# Designing a nanobody against a DUF4258 domain protein

The target is a DUF4258 domain-containing protein from unclassified Candidatus Omnitrophota: MVLKFEPWGDDPIFEWDEHNQEKIWIHGIRDFEAEECFENKHFVVPHPKAKSQPEKYRDRFIVRGITEGGRKLLVVVQHKAGTTVRVITAWEE

The starting nanobody, numbered sequentially along its chain: QVQLVESGGGLVQAGGSLRLSCAASGFTDSIDDVAWYRQAPGKEREWVAAIDEDGIFTKYADSVKGRFTISRDNAKNTVYLQMNSLKPEDTAVYYCYVYQGGRYWGQGTQVTVSA

In silico complex, binder last:
Amino acid sequence: MVLKFEPWGDDPIFEWDEHNQEKIWIHGIRDFEAEECFENKHFVVPHPKAKSQPEKYRDRFIVRGITEGGRKLLVVVQHKAGTTVRVITAWEE
Amino acid sequence: QVQLVESGGGLVQAGGSLRLSCAASGFTDSIDDVAWYRQAPGKEREWVAAIDEDGIFTKYADSVKGRFTISRDNAKNTVYLQMNSLKPEDTAVYYCYVYQGGRYWGQGTQVTVSA
């Protein structure tokens, strides 16, 4: 189910630390590339486990987007408070 | 004490199969995204496959796609690499890797594929 309105709004604030930056780097993805997916053509769906395990996944989403360099990414995110988004992991399609 | 331990390596004829395990201990939660790397003599360590913490997303290097399968059992805190249709070119020391409060590499397990 593609969301029509993203929970974090039009201008998310990204929560980055060494953990999530290193995590996506092992998949060959930089933090700025993950952020580009929110600005470029993309769509958002709920995490596949959101219904079966809501305690952990109800606030997690998959952003499928394109970087400025044309890479297609799957970005798994956690919606935090307000407009804040934490990238959990990211994968190139 | 946090550690990753690989096992399941050995000597196998070309066309054969091996299953590698990466067992994690000392982590407070299930291990995060895990990647397998390999290093052949005289070559740089190369990425082979990765799996996310939930086992939903996987990715493979082109050289192993269709032959290797990565999986995980979070109840055992273990990640597996099933290697089928092995080739002499797959000969290497195989390492698992996670970043989780630090960079952790296993000690490596030797895979040798004879012609």

All structures and binding outcomes here are computed predictions, not measurements.

## Mutant 1

The swaps are D to V at position 32, D to N at 33 and F to I at 57. Both CDR1 aspartates form salt bridges with target K23 and supply hydrogen bonds to target H19, H27 and T89. In CDR2, F57 lies against target I62, L74, V76 and W91.

The combination is predicted to diminish binding and is dropped. No reliable pose emerges, perhaps because K23 loses its CDR1 charge partners.

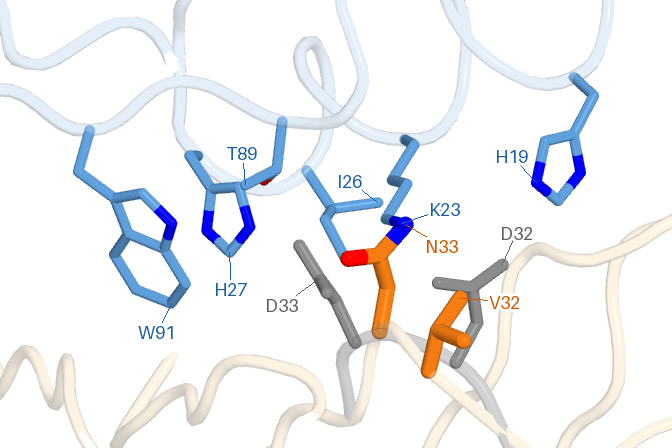
D32V and D33N overlaid on the parent pose near target H19, K23 and H27, with old side chains gray, new ones orange and target residues blue. The close-ups each come from a single predicted structure, whose polar contacts are dashed; some don't hold up in repeat predictions, and the text doesn't count them.

## Mutant 2

The binder takes K to Y at position 59 and R to K at 103. K59 rests on target W91, while R103 pairs with target E22.

These swaps are expected to hurt, so the parent sequence stays. The binder's placement becomes uncertain. Lysine keeps arginine's charge but has less reach, which may matter at E22.

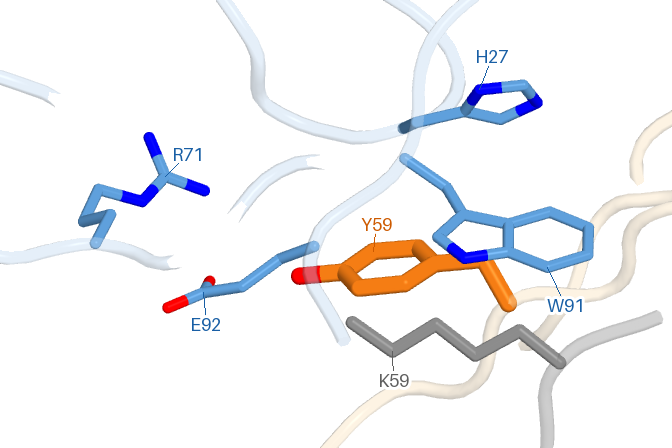
K59Y beside target W91 and E92.

## Mutant 3

Next come D to P at position 33 and D to W at 54. D33 engages target K23, H27 and T89, and D54 hydrogen-bonds to target K49 and Y57.

Predicted binding diminishes, and both swaps are discarded. The model finds no convincing complex. Proline may distort CDR1, and tryptophan may crowd a polar site.

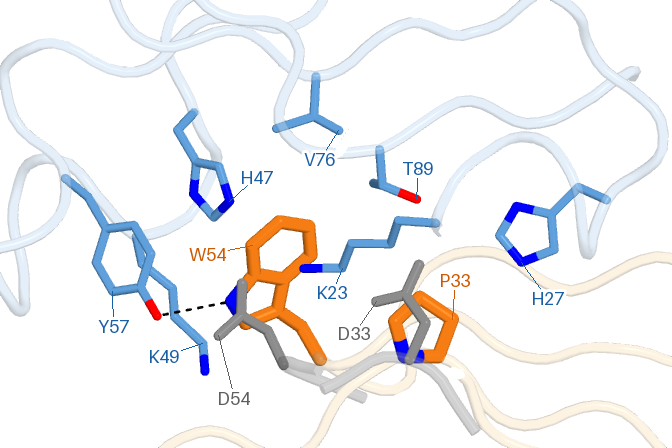
D33P and D54W with target K23, H27, K49 and Y57.

## Mutant 4

This mutant combines S to D at position 30, D to P at 52 and F to I at 57. S30 has no steady contact, D52 touches target W91, and F57 covers the hydrophobic strand residues around W91.

The set is predicted to boost binding and becomes the parent sequence. D30 gains a salt bridge to target K56, P52 stays against W91, and I57 touches target L74 and W91. Nearby, binder I56 reaches target I62, though CDR1 loses its hydrogen bonds to target H19 and H27, and binder E53 its bridge to target K23. The new charge pair and a less polar neighbor for W91 could both contribute. F57I, also present in mutant 1, is evidently acceptable here.

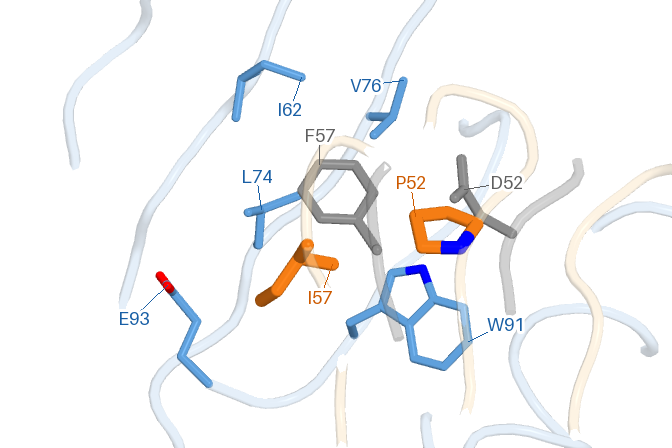
F57I and D52P near target I62, L74, V76 and W91.

## Mutant 5

CDR3 receives Y to F at positions 97 and 99. Y97 touches target I26, and Y99 lies along the target helix at H19, E22, K23 and I26.

A large boost in binding is predicted, and both swaps carry forward. The phenylalanines touch the same residues, so the contacts alone do not explain the gain. Removing a hydroxyl may lower the cost of burying a ring beside I26.

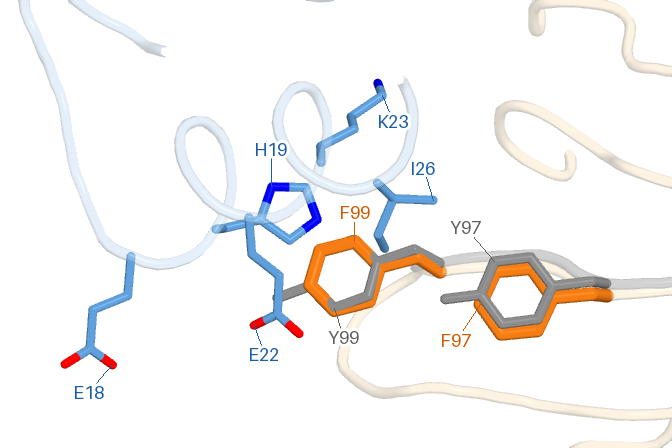
Y97F and Y99F along target H19, E22, K23 and I26.

## Mutant 6

The swaps are I to L at position 31, which has no steady target contact, and P to A at 52, which touches target W91.

Together they are expected to help, and they join the parent sequence. L31 remains off the interface, A52 still meets W91, and binder I56 gains contact with target K49. A subtle adjustment of the loops may be responsible.

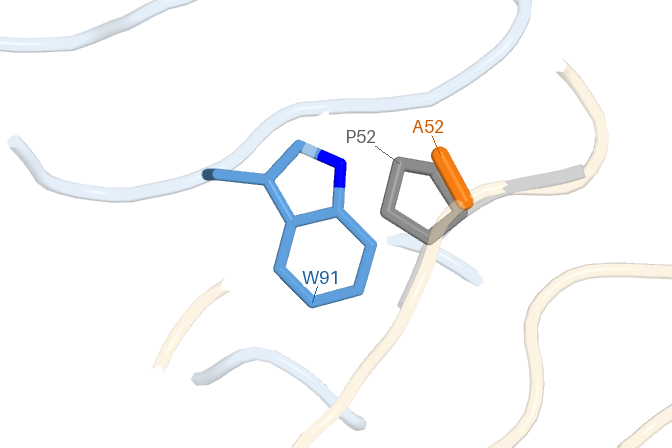
P52A next to target W91.

## Mutant 7

This mutant has A to D at position 52, I to G at 57 and R to K at 103. A52 and I57 flank target W91, with I57 also touching L74. R103 contacts target E22 and I26.

Predicted binding diminishes sharply, leaving the parent sequence in place. No dependable pose is found. The starting design accommodates D52, so suspicion falls more on glycine's missing side chain or on K103.

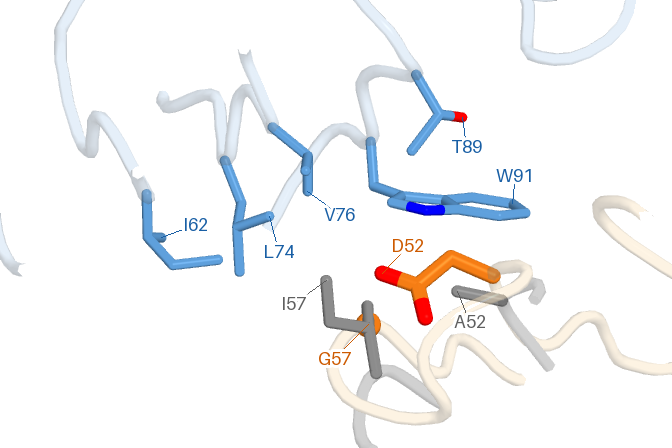
I57G and A52D near target L74 and W91.

## Mutant 8

Here the swaps are D to N at position 33, I to F at 51 and F to S at 97. D33 contacts target K23, H27, T89 and W91. I51 has no steady partner, and F97 touches target I26.

The trio is expected to hurt badly and is rejected. With the pose unresolved, the lost charge and lost ring are both plausible causes, and F51 could also disturb the nanobody's fold.

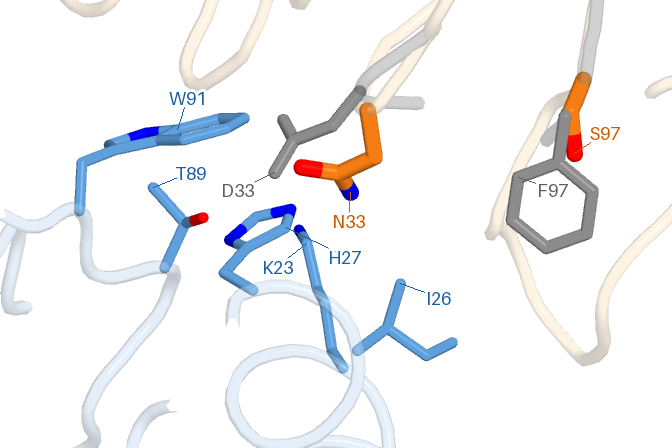
D33N and F97S overlaid on the parent pose near target K23, I26 and T89.

## Mutant 9

CDR1 takes D to Q at position 32 and D to Y at 33. Both aspartates pair with target K23, and D33 also hydrogen-bonds to target T89.

These swaps are predicted to diminish binding greatly and are not kept. The binder has no well-defined placement. With only these positions changed, the result points to a need for small acidic residues near K23.

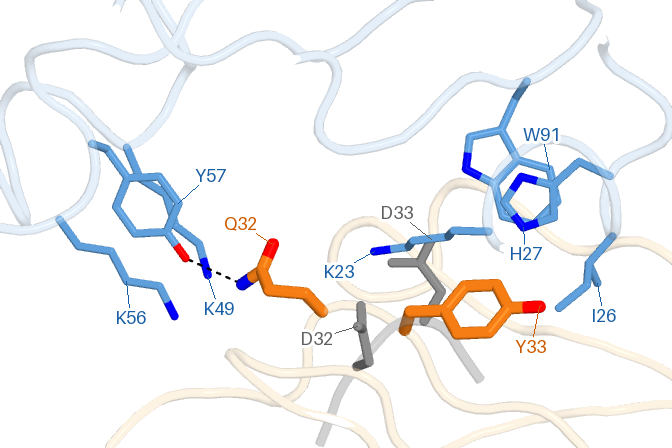
D32Q and D33Y near target K23, H27 and W91.

## Mutant 10

The binder receives D to F at position 32, K to Y at 59 and F to L at 99. D32 pairs with target K23, K59 contacts target W91 and the E92 backbone, and F99 covers the target helix.

The changes are expected to hurt severely, so the parent sequence stands. No trustworthy pose results. Each swap alters a different anchor, so their effects cannot be separated.

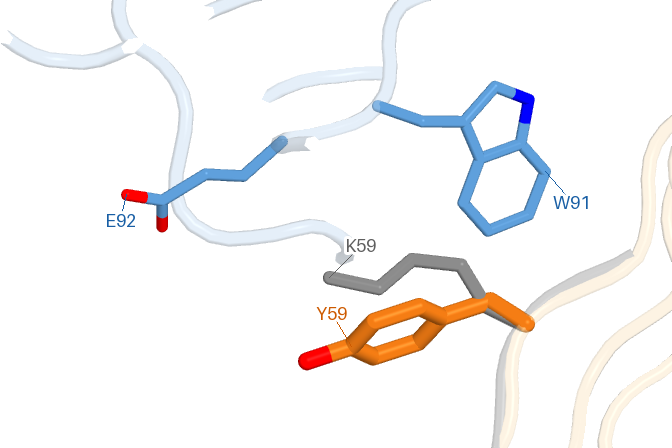
K59Y overlaid on the parent pose beside target W91 and E92.

## Mutant 11

The swaps are I to T at position 51 and F to Y at 99. I51 makes no steady contact, whereas F99 touches target H19, E22, K23 and I26.

Predicted binding is about unchanged, and the parent sequence is retained. T51 stays off the target, and Y99 keeps the same neighbors. Either ring seems acceptable at 99, hinting that mutant 5 owes more to position 97, although T51 clouds the comparison.

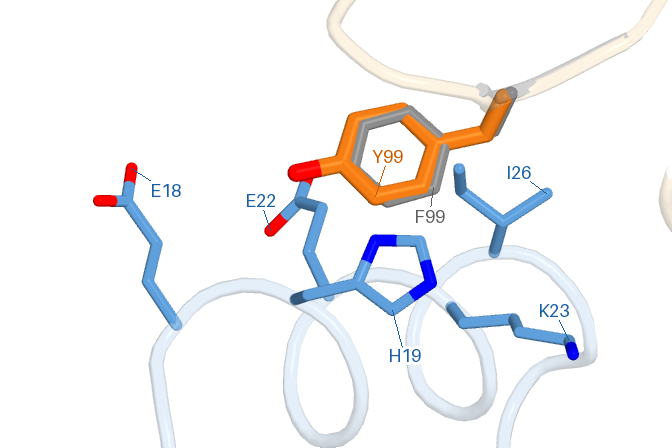
F99Y along target H19, E22, K23 and I26.

## Mutant 12

This mutant pairs K to R at position 59 with F to P at 99. K59 meets target W91 and the E92 backbone, and F99 spans the target helix from H19 to I26.

The prediction is greatly diminished binding, and neither swap survives. R59 preserves the lysine's contacts and adds a salt bridge to target E93, but P99 only grazes target I26. Lost helix coverage, perhaps with backbone strain, probably outweighs the added bridge.

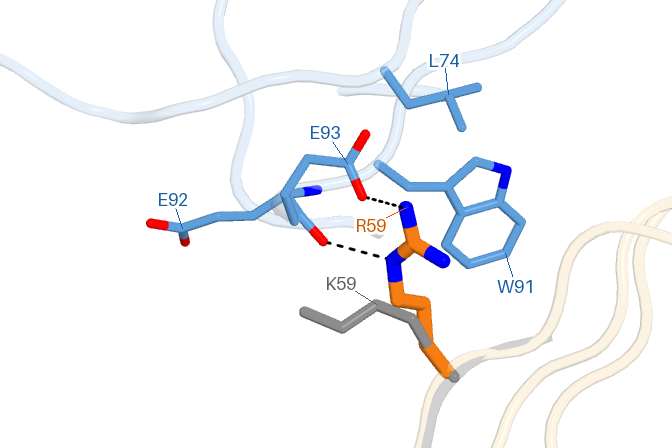
K59R near target W91, E92 and E93.

## Mutant 13

Now the swaps are A to D at position 52, beside target W91, and F to A at 99, against the target helix.

This pair is expected to hurt and is set aside. D52 still touches W91, while A99 scarcely reaches target I26. CDR1 regains hydrogen bonds to target H19 and H27, but binder E53 loses its bridge to target K56 and binder R103 leaves I26. The missing ring is a likely cause, though D52 may contribute.

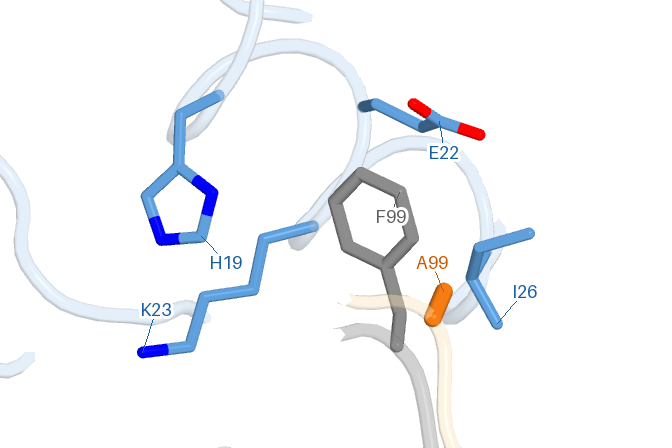
F99A facing target H19, E22, K23 and I26.

## Mutant 14

The swaps are D to W at position 33, D to H at 54 and F to L at 97. D33 pairs with target K23, D54 contacts target H47, K49 and Y57, and F97 touches target I26.

Binding is predicted to diminish steeply, and the parent sequence remains. The complex cannot be modeled with confidence. Replacing small acids with rings may cost both fit and attraction to the target's lysines.

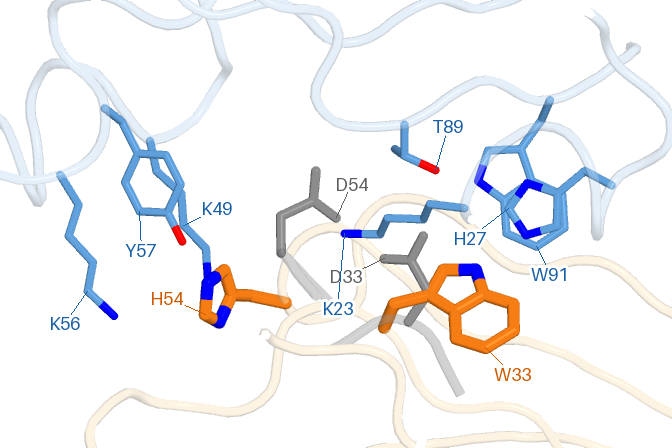
D33W and D54H near target K23, H27, K49 and Y57.

## Mutant 15

The binder takes D to K at position 32, E to Y at 53 and F to E at 99. D32 pairs with target K23, E53 with target K56 and R60, and F99 lies over target E22 and its helix neighbors.

These swaps are expected to hurt greatly and are abandoned. No credible pose appears. K32 could repel K23, E99 could repel E22, and Y53 cannot form salt bridges.

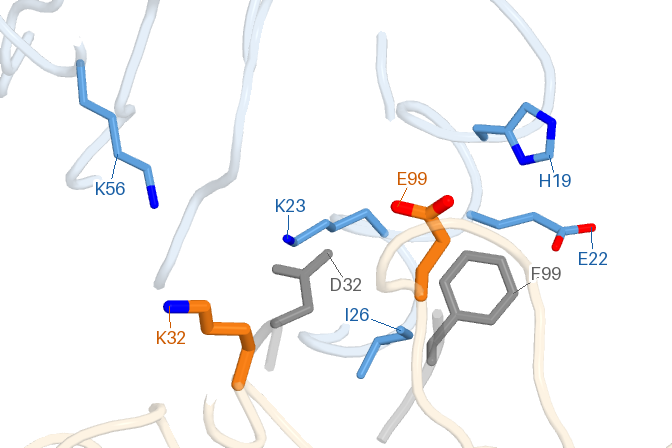
D32K and F99E near target E22, K23 and I26.

## Mutant 16

CDR2 receives A to I at position 50 and I to N at 51. A50 sits against target W91, and I51 has no steady target contact.

The pair is predicted to diminish binding heavily and is not adopted. The pose is again uncertain. Isoleucine may crowd W91, or asparagine may unsettle the strand supporting CDR2.

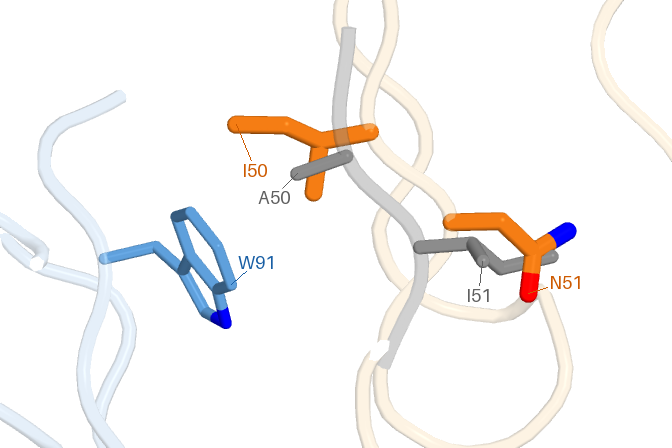
A50I and I51N near target W91.

## The resulting design

Mutant 6 is the best design, with a confidently modeled interface and far better predicted binding than the start. It carries D30, L31, A52, I57, F97 and F99.

Its sequence: QVQLVESGGGLVQAGGSLRLSCAASGFTDDLDDVAWYRQAPGKEREWVAAIAEDGIITKYADSVKGRFTISRDNAKNTVYLQMNSLKPEDTAVYYCFVFQGGRYWGQGTQVTVSA

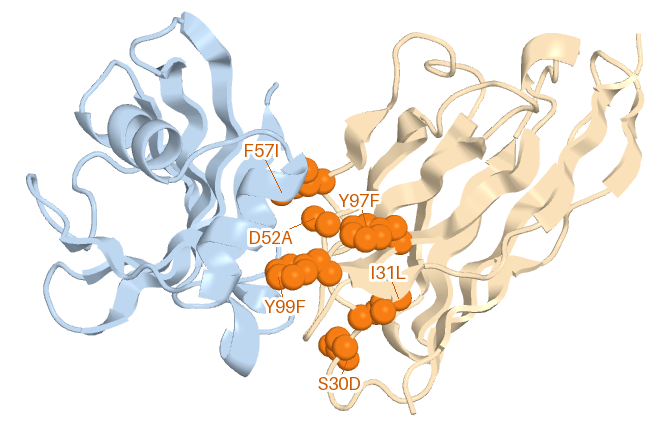
The final complex, with the target pale blue, the binder pale orange and side chains that differ from the start as orange spheres.

## What this target wants

The predictions favor acidic binder residues facing the target's basic ones: D32 and D33 at K23, D30 at K56, and E53 at K56 and R60, with D54 hydrogen-bonding near H47 and K49. Around target W91, they favor compact nonpolar side chains at binder positions 50, 52 and 57, alongside K59. Along the target helix bearing I26, they favor phenylalanine at binder position 97, phenylalanine or tyrosine at 99, and R103 opposite target E22.

Every mutant that replaces the binder's acids at 32, 33, 53 or 54, removes a ring at 97 or 99, enlarges A50 or shortens R103 has weaker predicted binding. Those swaps all come in combinations, so their individual costs are uncertain, but the predictions favor avoiding them.